# Mutating a minibinder against a TlpA family disulfide reductase

The target is a TlpA family protein disulfide reductase from Betaproteobacteria.

Target sequence: MPMRRLMLHRIGKIALIAASGRPLSMPVFAQPSGQEPMAGPVWRLGDLVEFPPLKRIDGSEISWPSYRGKVLIIVFWASWCPFCAQQNPLLDRFYRTHQSRGLAMVSLSVDKTAELAQQYIAKHGYRFEVAHAPPRWQAIFRQRKGLPQLFLFDRAGVLRQIELREMLEDDVDALSRYL

Starting binder: DDDDEEEFRRMQDRIYQKARRALPPRDQRLLDRLKDSSGFLSEENIIEFFRIVKERASERIYRQAQREFYDFMDQ

In silico complex, binder last:
């Protein structure tokens, strides 16, 4: 079994971490039928959600009330994810272009450590908000659907769009229709 | 385990060869430089592989490689 352990270290640094959904010990998804308005870890189109507490990578608290009235984009990514590497520059340009129109963007790294996320952001200098996803936030991330993942809430706080996996430039640009 | 590593190497080789065949020799040489001495793509070089393929090959070729990568990871 030494090779299995070595394989998890080597491959998990690139892709298996995301695919395996390392937090497989996530809370049980005992979800009722999709037609019921039940509390749970899965965000659905049309939901009004309560955002768990979140700290930026600099340690400051995110104030969710400060985003009231804005379009809010939540993005899950990882520094080792090749498709996140393609999408993040597009999201940064989109954020910089539209921030003054009432756009908020909060990205959550699912890297093993906050230091990995900090190193990545320092290297790239993205302007959107960055956090390292704590356990409550990782429970929201859809572990078995890969990376990146994007959730867009309109100005009324309603979840309007869910993107699982990489968006192309035109897909990102089209998000402006909610502004 | 040994089966998982071998499967990962086979998947990596499949996406590599399909993308390589779709590129002219100059771009093939760019891809060939990404392999280490064991013929394996490191984490950094997998990121660079997908960047090169997206930039230099068709969207269809990129999406085929991406789908195989996702399928191995979680499907």
């Amino acid at each position: 079994m030494p090779m299995r352990r070595l394989m998890l270290h080597r491959i998990g640094k690139i892709a298996l971490i995301a695919a395996s959904g390392r937090p497989l010990s996530m809370p049980v998804f005992a979800q009722p039928s999709g037609q019921e308005p039940m509390a749970g870890p899965v965000w659905r189109l049309g939901d009004l959600v309560e955002f768990p507490p979140l700290k930026r990578i600099d340690g400051s608290e995110i104030s969710w009330p400060s985003y009231r009235g804005k379009v809010l984009i939540i993005v899950f990514w990882a520094s080792w994810c090749p498709f996140c590497a393609q999408q993040n520059p597009l999201l940064d340009r989109f954020y910089r272009t539209h921030q003054s129109r009432g756009l908020a963007m909060v990205s959550l790294s699912v890297d093993k450590t906050a230091e990995l996320a900090q190193q990545y952001i320092a290297k790239h200098g993205y302007r959107f908000e960055v956090a390292h996803a704590p356990p409550r936030w990782q429970a929201i991330f859809r572990q078995r659907k890969g990376l990146p993942q994007l959730f867009l809430f309109d100005r009324a706080g309603v979840l309007r769009q869910i993107e699982l996996r990489e968006m192309l430039e035109d897909d990102v640009d089209a998000l402006s229709r909610y502004l | 385990d040994d089966d998982d590593e071998e499967e990962f190497r086979r998947m990596q080789d499949r996406i590599y060869q399909k993308a390589r065949r779709a590129l002219p020799p100059r771009d093939q040489r760019l891809l060939d430089r990404l392999k280490d001495s064991s013929g394996f793509l490191s984490e950094e070089n997998i990121i660079e592989f997908f960047r090169i393929v997206k930039e230099r090959a068709s969207e269809r070729i990129y999406r085929q490689a991406q789908r195989e990568f996702y399928d191995f990871m979680d499907q």

All structures and binding outcomes here are predicted from models of the complex, and none is measured.

1. The first step mutates the binder from D to V at position 1, E to Y at 6, R to Q at 9 and L to M at 41, none of which steadily touches the target. The variant behaves in the model as a weaker binder, so the starting design remains the parent, the best so far. The pose shifts, but the new side chains also make no lasting contact, leaving the loss unexplained.

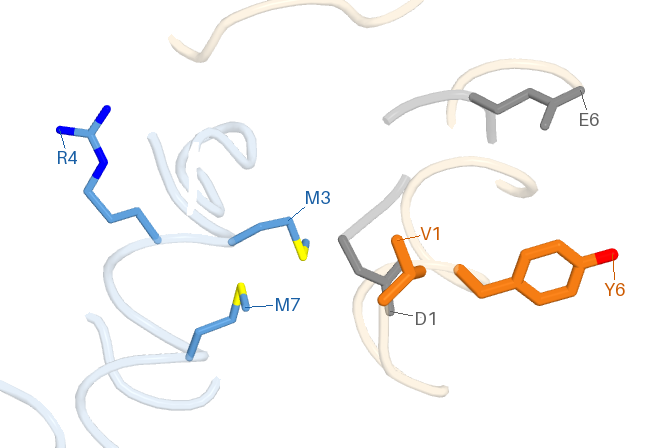
D to V at position 1 and E to Y at 6 near target M3, R4 and M7, with old side chains gray, new ones orange and target residues blue. Each close-up shows one of several predicted models, with close polar atoms joined by dashes; the discussion ignores those that don't recur across predictions.

2. Next come E to D at position 6, K to L at 54, E to D at 59 and M to A at 73. Binder K54 lies against target Q86 and forms a salt bridge with target E166, while binder E59 grazes target L168. Per the model, these mutations probably lower affinity sharply. No reliable pose emerges, and removing the charge that pairs with target E166 is a plausible cause.

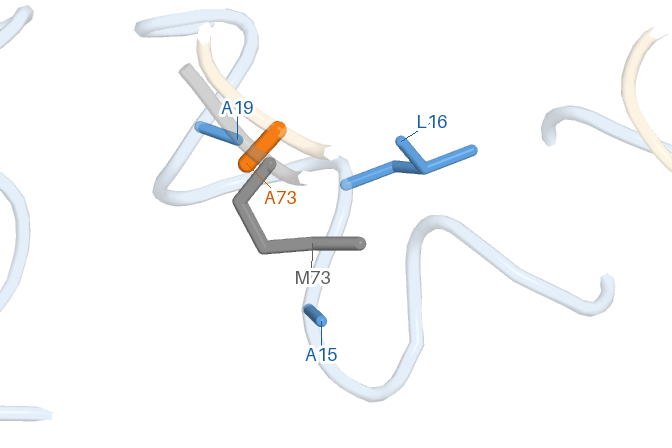
M to A at position 73, overlaid on the parent's pose, with target A15, L16 and A19.

3. We try F to V at position 50 and E to G at 59. Binder F50, in helix 3, rests on target P82 and F83; binder E59, in helix 4, brushes target L168. This sequence is predicted to bind more loosely. The valine keeps the ring's partners and adds target Q86, but the pose shifts and binder R63 leaves target L168. Valine may fill the site less well, or glycine may loosen helix 4.

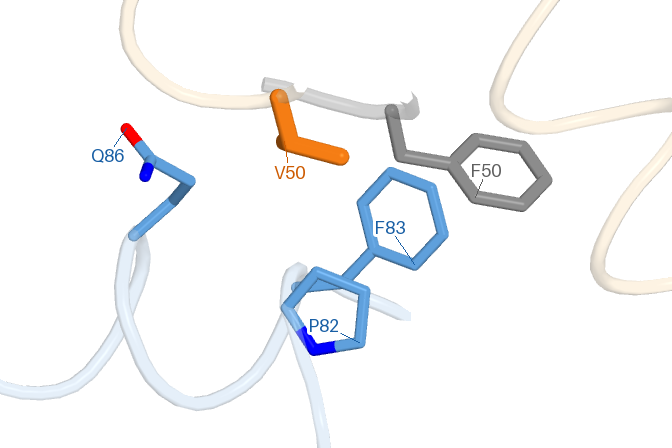
F to V at position 50, with target P82, F83 and Q86.

4. This step makes D to P at position 2, F to A at 8, F to L at 50 and D to E at 74. Binder F50 covers target P82 and F83, and binder D74 skims target R144 and G146. Think of the set as a large predicted downgrade. The model cannot place the binder convincingly; losing the aromatic rings could cost both interface and internal packing.

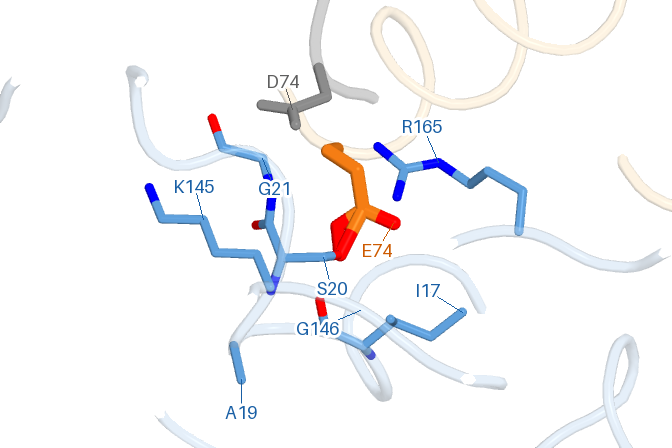
D to E at position 74, with target K145, G146 and R165.

5. Here we have S to F at position 42, E to Y at 59, M to W at 73 and D to V at 74. Only binder E59 and D74 reach the target, lightly, at its L168 and its R144 and G146 respectively. The variant behaves in the model as a badly compromised binder. Its pose is uncertain, perhaps because the added bulk is hard to accommodate.

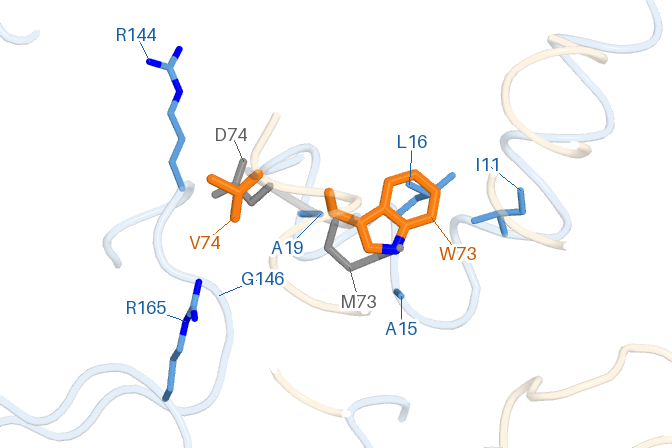
M to W at position 73 and D to V at 74, overlaid on the parent's pose, with target A15, R144 and G146.

6. We make E to L at position 5, which has no steady partner, and F to Y at 69, which sits on target P82 and F83. Per the model, affinity probably changes little, and the parent stays. Tyrosine keeps the same partners, suggesting that its hydroxyl is tolerated. Binder L5 and F8 now meet target M7, without evident benefit.

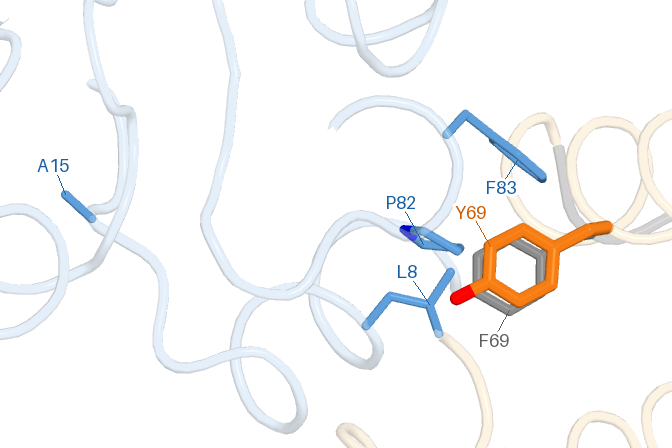
F to Y at position 69, with target P82 and F83.

7. This step combines F to Y at position 8, K to L at 35 and F to Y at 69. Of the old residues, only F69 holds the target, at its P82 and F83. The sequence is predicted to bind more tightly and becomes the parent. Binder Y8 and F72 now lie against target M26, and binder D74 gains a backbone hydrogen bond with target K145. Methionine packs well with aromatic rings, which may help, though no mutation is isolated.

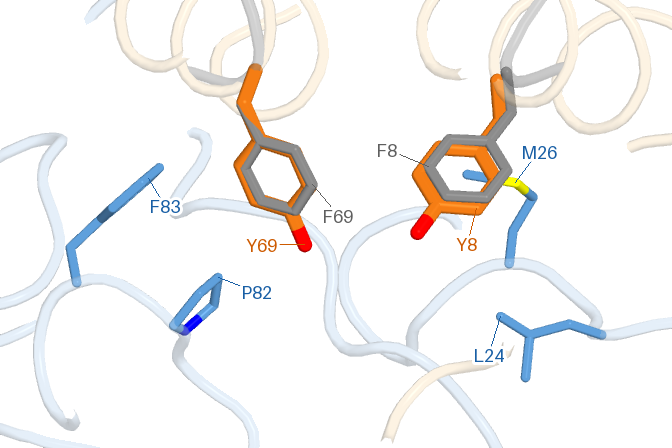
F to Y at positions 8 and 69, with the earlier binder superimposed, beside target M26, P82 and F83.

8. Now come D to L at position 1, E to L at 43 and Y to T at 62. Binder E43 leans on target W80, and binder Y62 both packs against and hydrogen-bonds to target E166. Think of this as a severe downgrade in predicted binding. No dependable pose results; threonine is probably too short to replace the tyrosine.

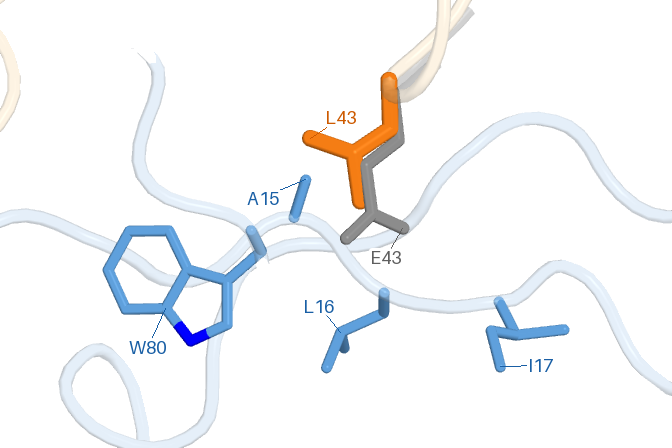
E to L at position 43, overlaid on the parent's pose, with target I17 and W80.

9. We test R to K at position 9, a helix 1 residue without a steady partner. The variant behaves in the model much like the parent, which is retained. Lysine keeps the positive charge and likewise makes no lasting contact.

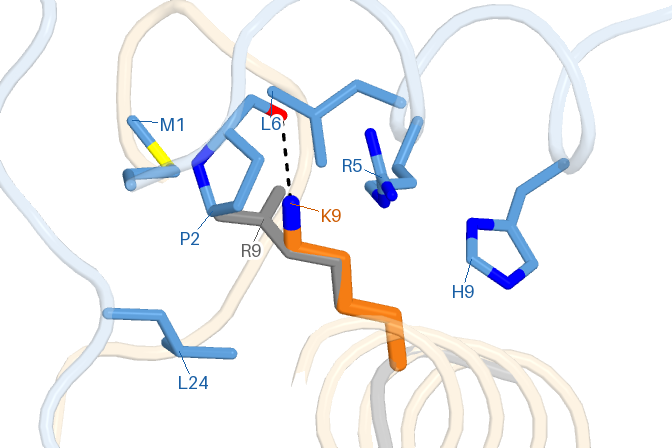
R to K at position 9, with the earlier binder superimposed, near target R5, L6 and H9.

10. This step pairs E to K at position 43 with Q to N at 66. Binder E43 contacts target W80, while binder Q66 lies on target F83 and hydrogen-bonds to target E166. Per the model, the pair probably cuts affinity greatly. The pose is unresolved, and either the charge reversal or the shorter amide could be responsible.

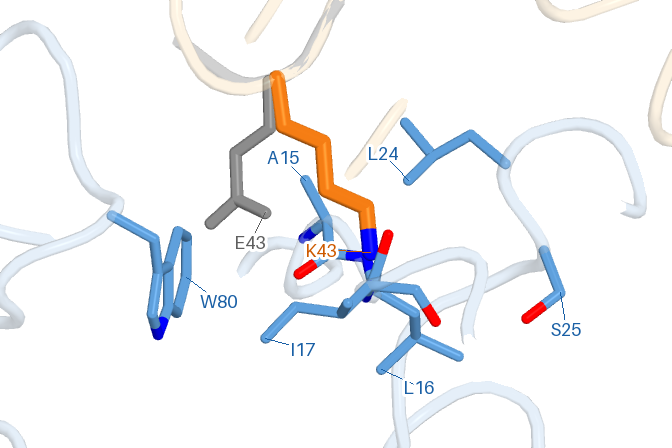
E to K at position 43, overlaid on the parent's pose, with target S25 and W80.

11. We make I to M at position 46, where helix 3 just grazes target P82. The sequence is predicted to bind more tightly and is carried forward. The methionine is equally peripheral, but the pose shifts and binder M73 meets target W80. The benefit may be indirect, with a flexible, unbranched side chain letting the helices settle differently.

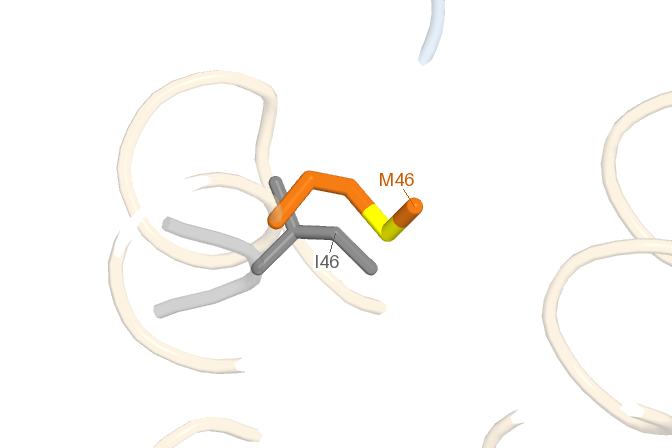
I to M at position 46, with no target residue close enough to draw.

12. Next are F to Y at position 40, L to V at 41, I to E at 47 and F to W at 50. Binder L41 brushes target S25, binder I47 covers target W80 and P82, and binder F50 covers target P82 and F83. Think of these as a major predicted downgrade. The binder docks differently: its W50 keeps the old partners, but its E47 moves to target A85 and Q86. A carboxylate likely suits the nonpolar patch poorly.

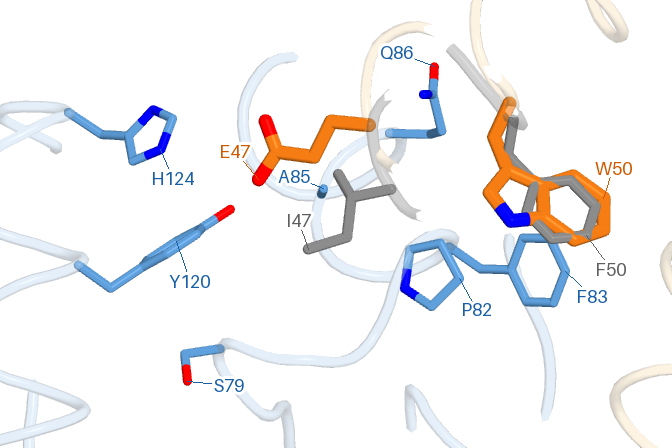
I to E at position 47 and F to W at 50, with target P82, F83, A85 and Q86.

13. We try D to K at position 2, Q to E at 12, F to L at 72 and M to L at 73. Binder Q12 skims target S25, binder F72 rests on target M26, and binder M73 on target W80. The variant behaves in the model as a much poorer binder. Its L73 keeps target W80 and gains a backbone hydrogen bond with target H9, but its L72 loses contact. Binder Y8 also leaves target M26 and P27, and binder D74 loses its bond to target K145, suggesting that this edge comes apart.

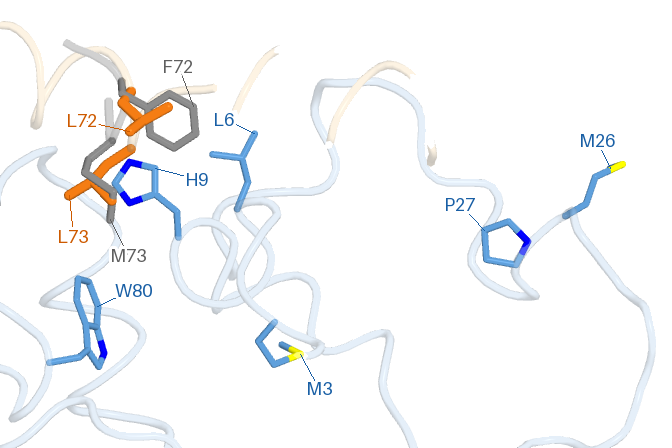
F to L at position 72 and M to L at 73, with target H9, M26, P27 and W80.

14. This step makes L to D at position 41, R to H at 51 and K to F at 54. Binder L41 and R51 lightly touch target S25 and Q86 respectively, and binder K54 packs on target Q86 and pairs with target E166. Per the model, affinity probably falls steeply. No credible pose remains; as in step 2, the lost salt bridge is a suspect.

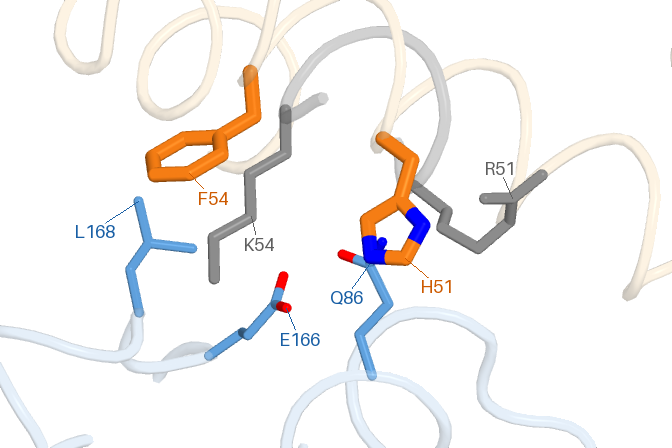
R to H at position 51 and K to F at 54, with target Q86, E166 and L168.

15. Here we have S to Y at position 42, I to F at 47, Y to I at 69 and M to Y at 73. Binder I47, Y69 and M73 together cover target W80, P82 and F83. The sequence is predicted to bind far more loosely. The model finds no trustworthy pose, suggesting that this patch needs shape as well as hydrophobicity.

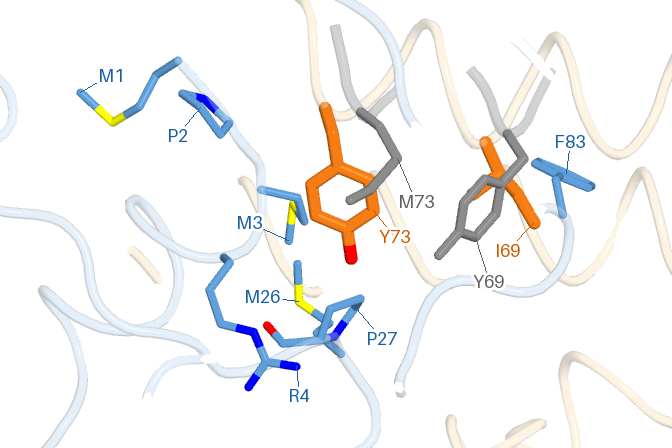
Y to I at position 69 and M to Y at 73, overlaid on the parent's pose, with target M26, P27 and F83.

16. We make D to L at position 4, which grazes target L6 and M26, and S to P at 37, a loop position without steady contact. Think of the pair as a predicted upgrade, and our new parent. The leucine lightly touches target M26 and A30. It may suit these nonpolar neighbors better than aspartate, or proline may stiffen the loop.

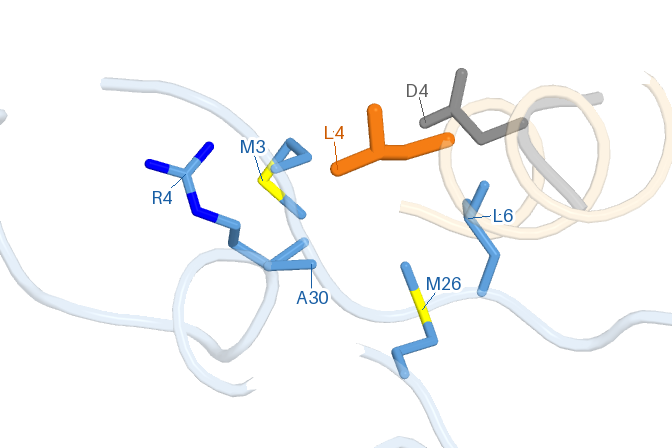
D to L at position 4, with target L6, M26 and A30.

17. We test L to W at position 4, where the leucine brushes target M26 and A30. The variant behaves in the model as a weaker binder, so leucine stays. Tryptophan makes fuller contact with target M26, but the pose shifts; its bulk may disturb the fit elsewhere.

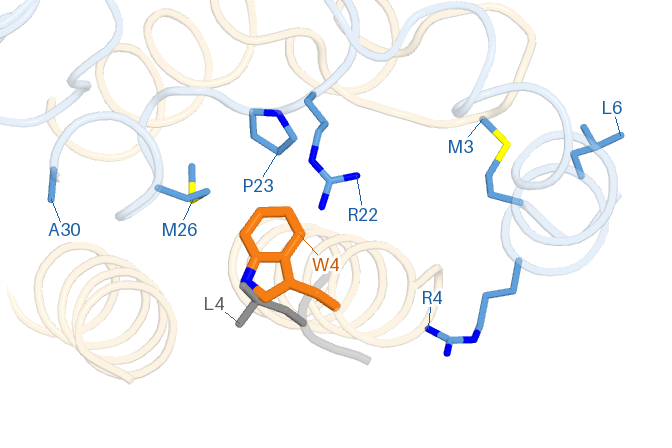
L to W at position 4, with target M26 and A30.

18. This step makes D to S at position 1, E to D at 43, E to L at 59 and Q to E at 64. Only binder E43 is engaged, lying on target P27 and W80 and hydrogen-bonding to the backbone of target V28. Per the model, the set probably boosts affinity, and it is kept. Aspartate preserves those contacts, binder S1 skims target M26 and P32, and binder L59 packs against target L168. That leucine pairing is a plausible, though unisolated, source of the gain.

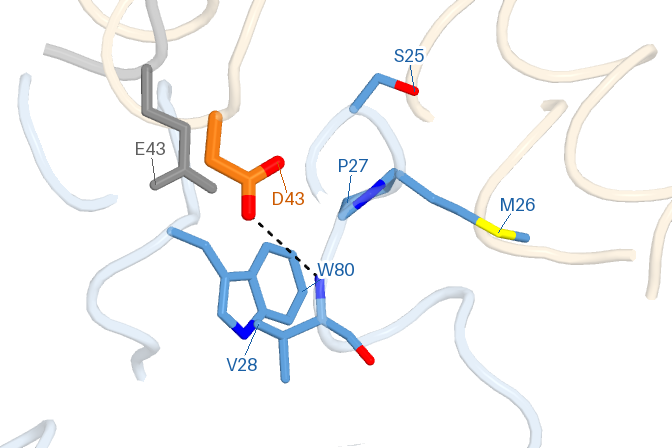
E to D at position 43, with target P27, V28 and W80.

The best design carries the mutations from steps 7, 11, 16 and 18. It has a confidently modeled interface and is predicted to bind far better than the starting binder.

Final binder: SDDLEEEYRRMQDRIYQKARRALPPRDQRLLDRLLDPSGFLSDENMIEFFRIVKERASLRIYREAQREYYDFMDQ

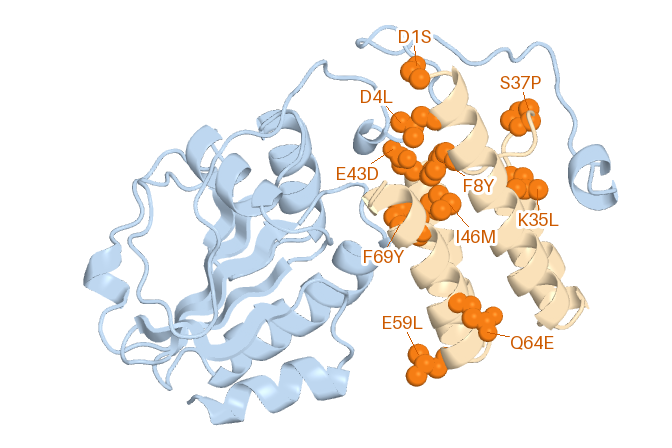
The final complex, with the target pale blue, the binder pale orange and side chains changed from the start as orange spheres.

The predictions favor close-fitting nonpolar cover over target W80, P82 and F83, supplied by binder I47, F50 and an aromatic ring at 69. Target E166 calls for long polar partners: a salt bridge from binder K54 and hydrogen bonds from binder Y62, Q66 and Y70. Binder Y70 also bonds to the backbone of target L147, while binder L59 and D74 meet target L168 and K145 respectively.

Along target M26 to A30, the models favor mostly hydrophobic packing from binder L4, Y8, F72 and M73, with an acidic residue at binder position 43 bonding to the backbone of target V28. They also prefer methionine to isoleucine at binder position 46.

They disfavor tryptophan at binder position 4. With less certainty, since these mutations came in groups, they argue against replacing F50, removing the charge at 54, shortening 62 or 66, putting an acid at 47, losing the acid at 43, or giving up the rings at 69 and 72.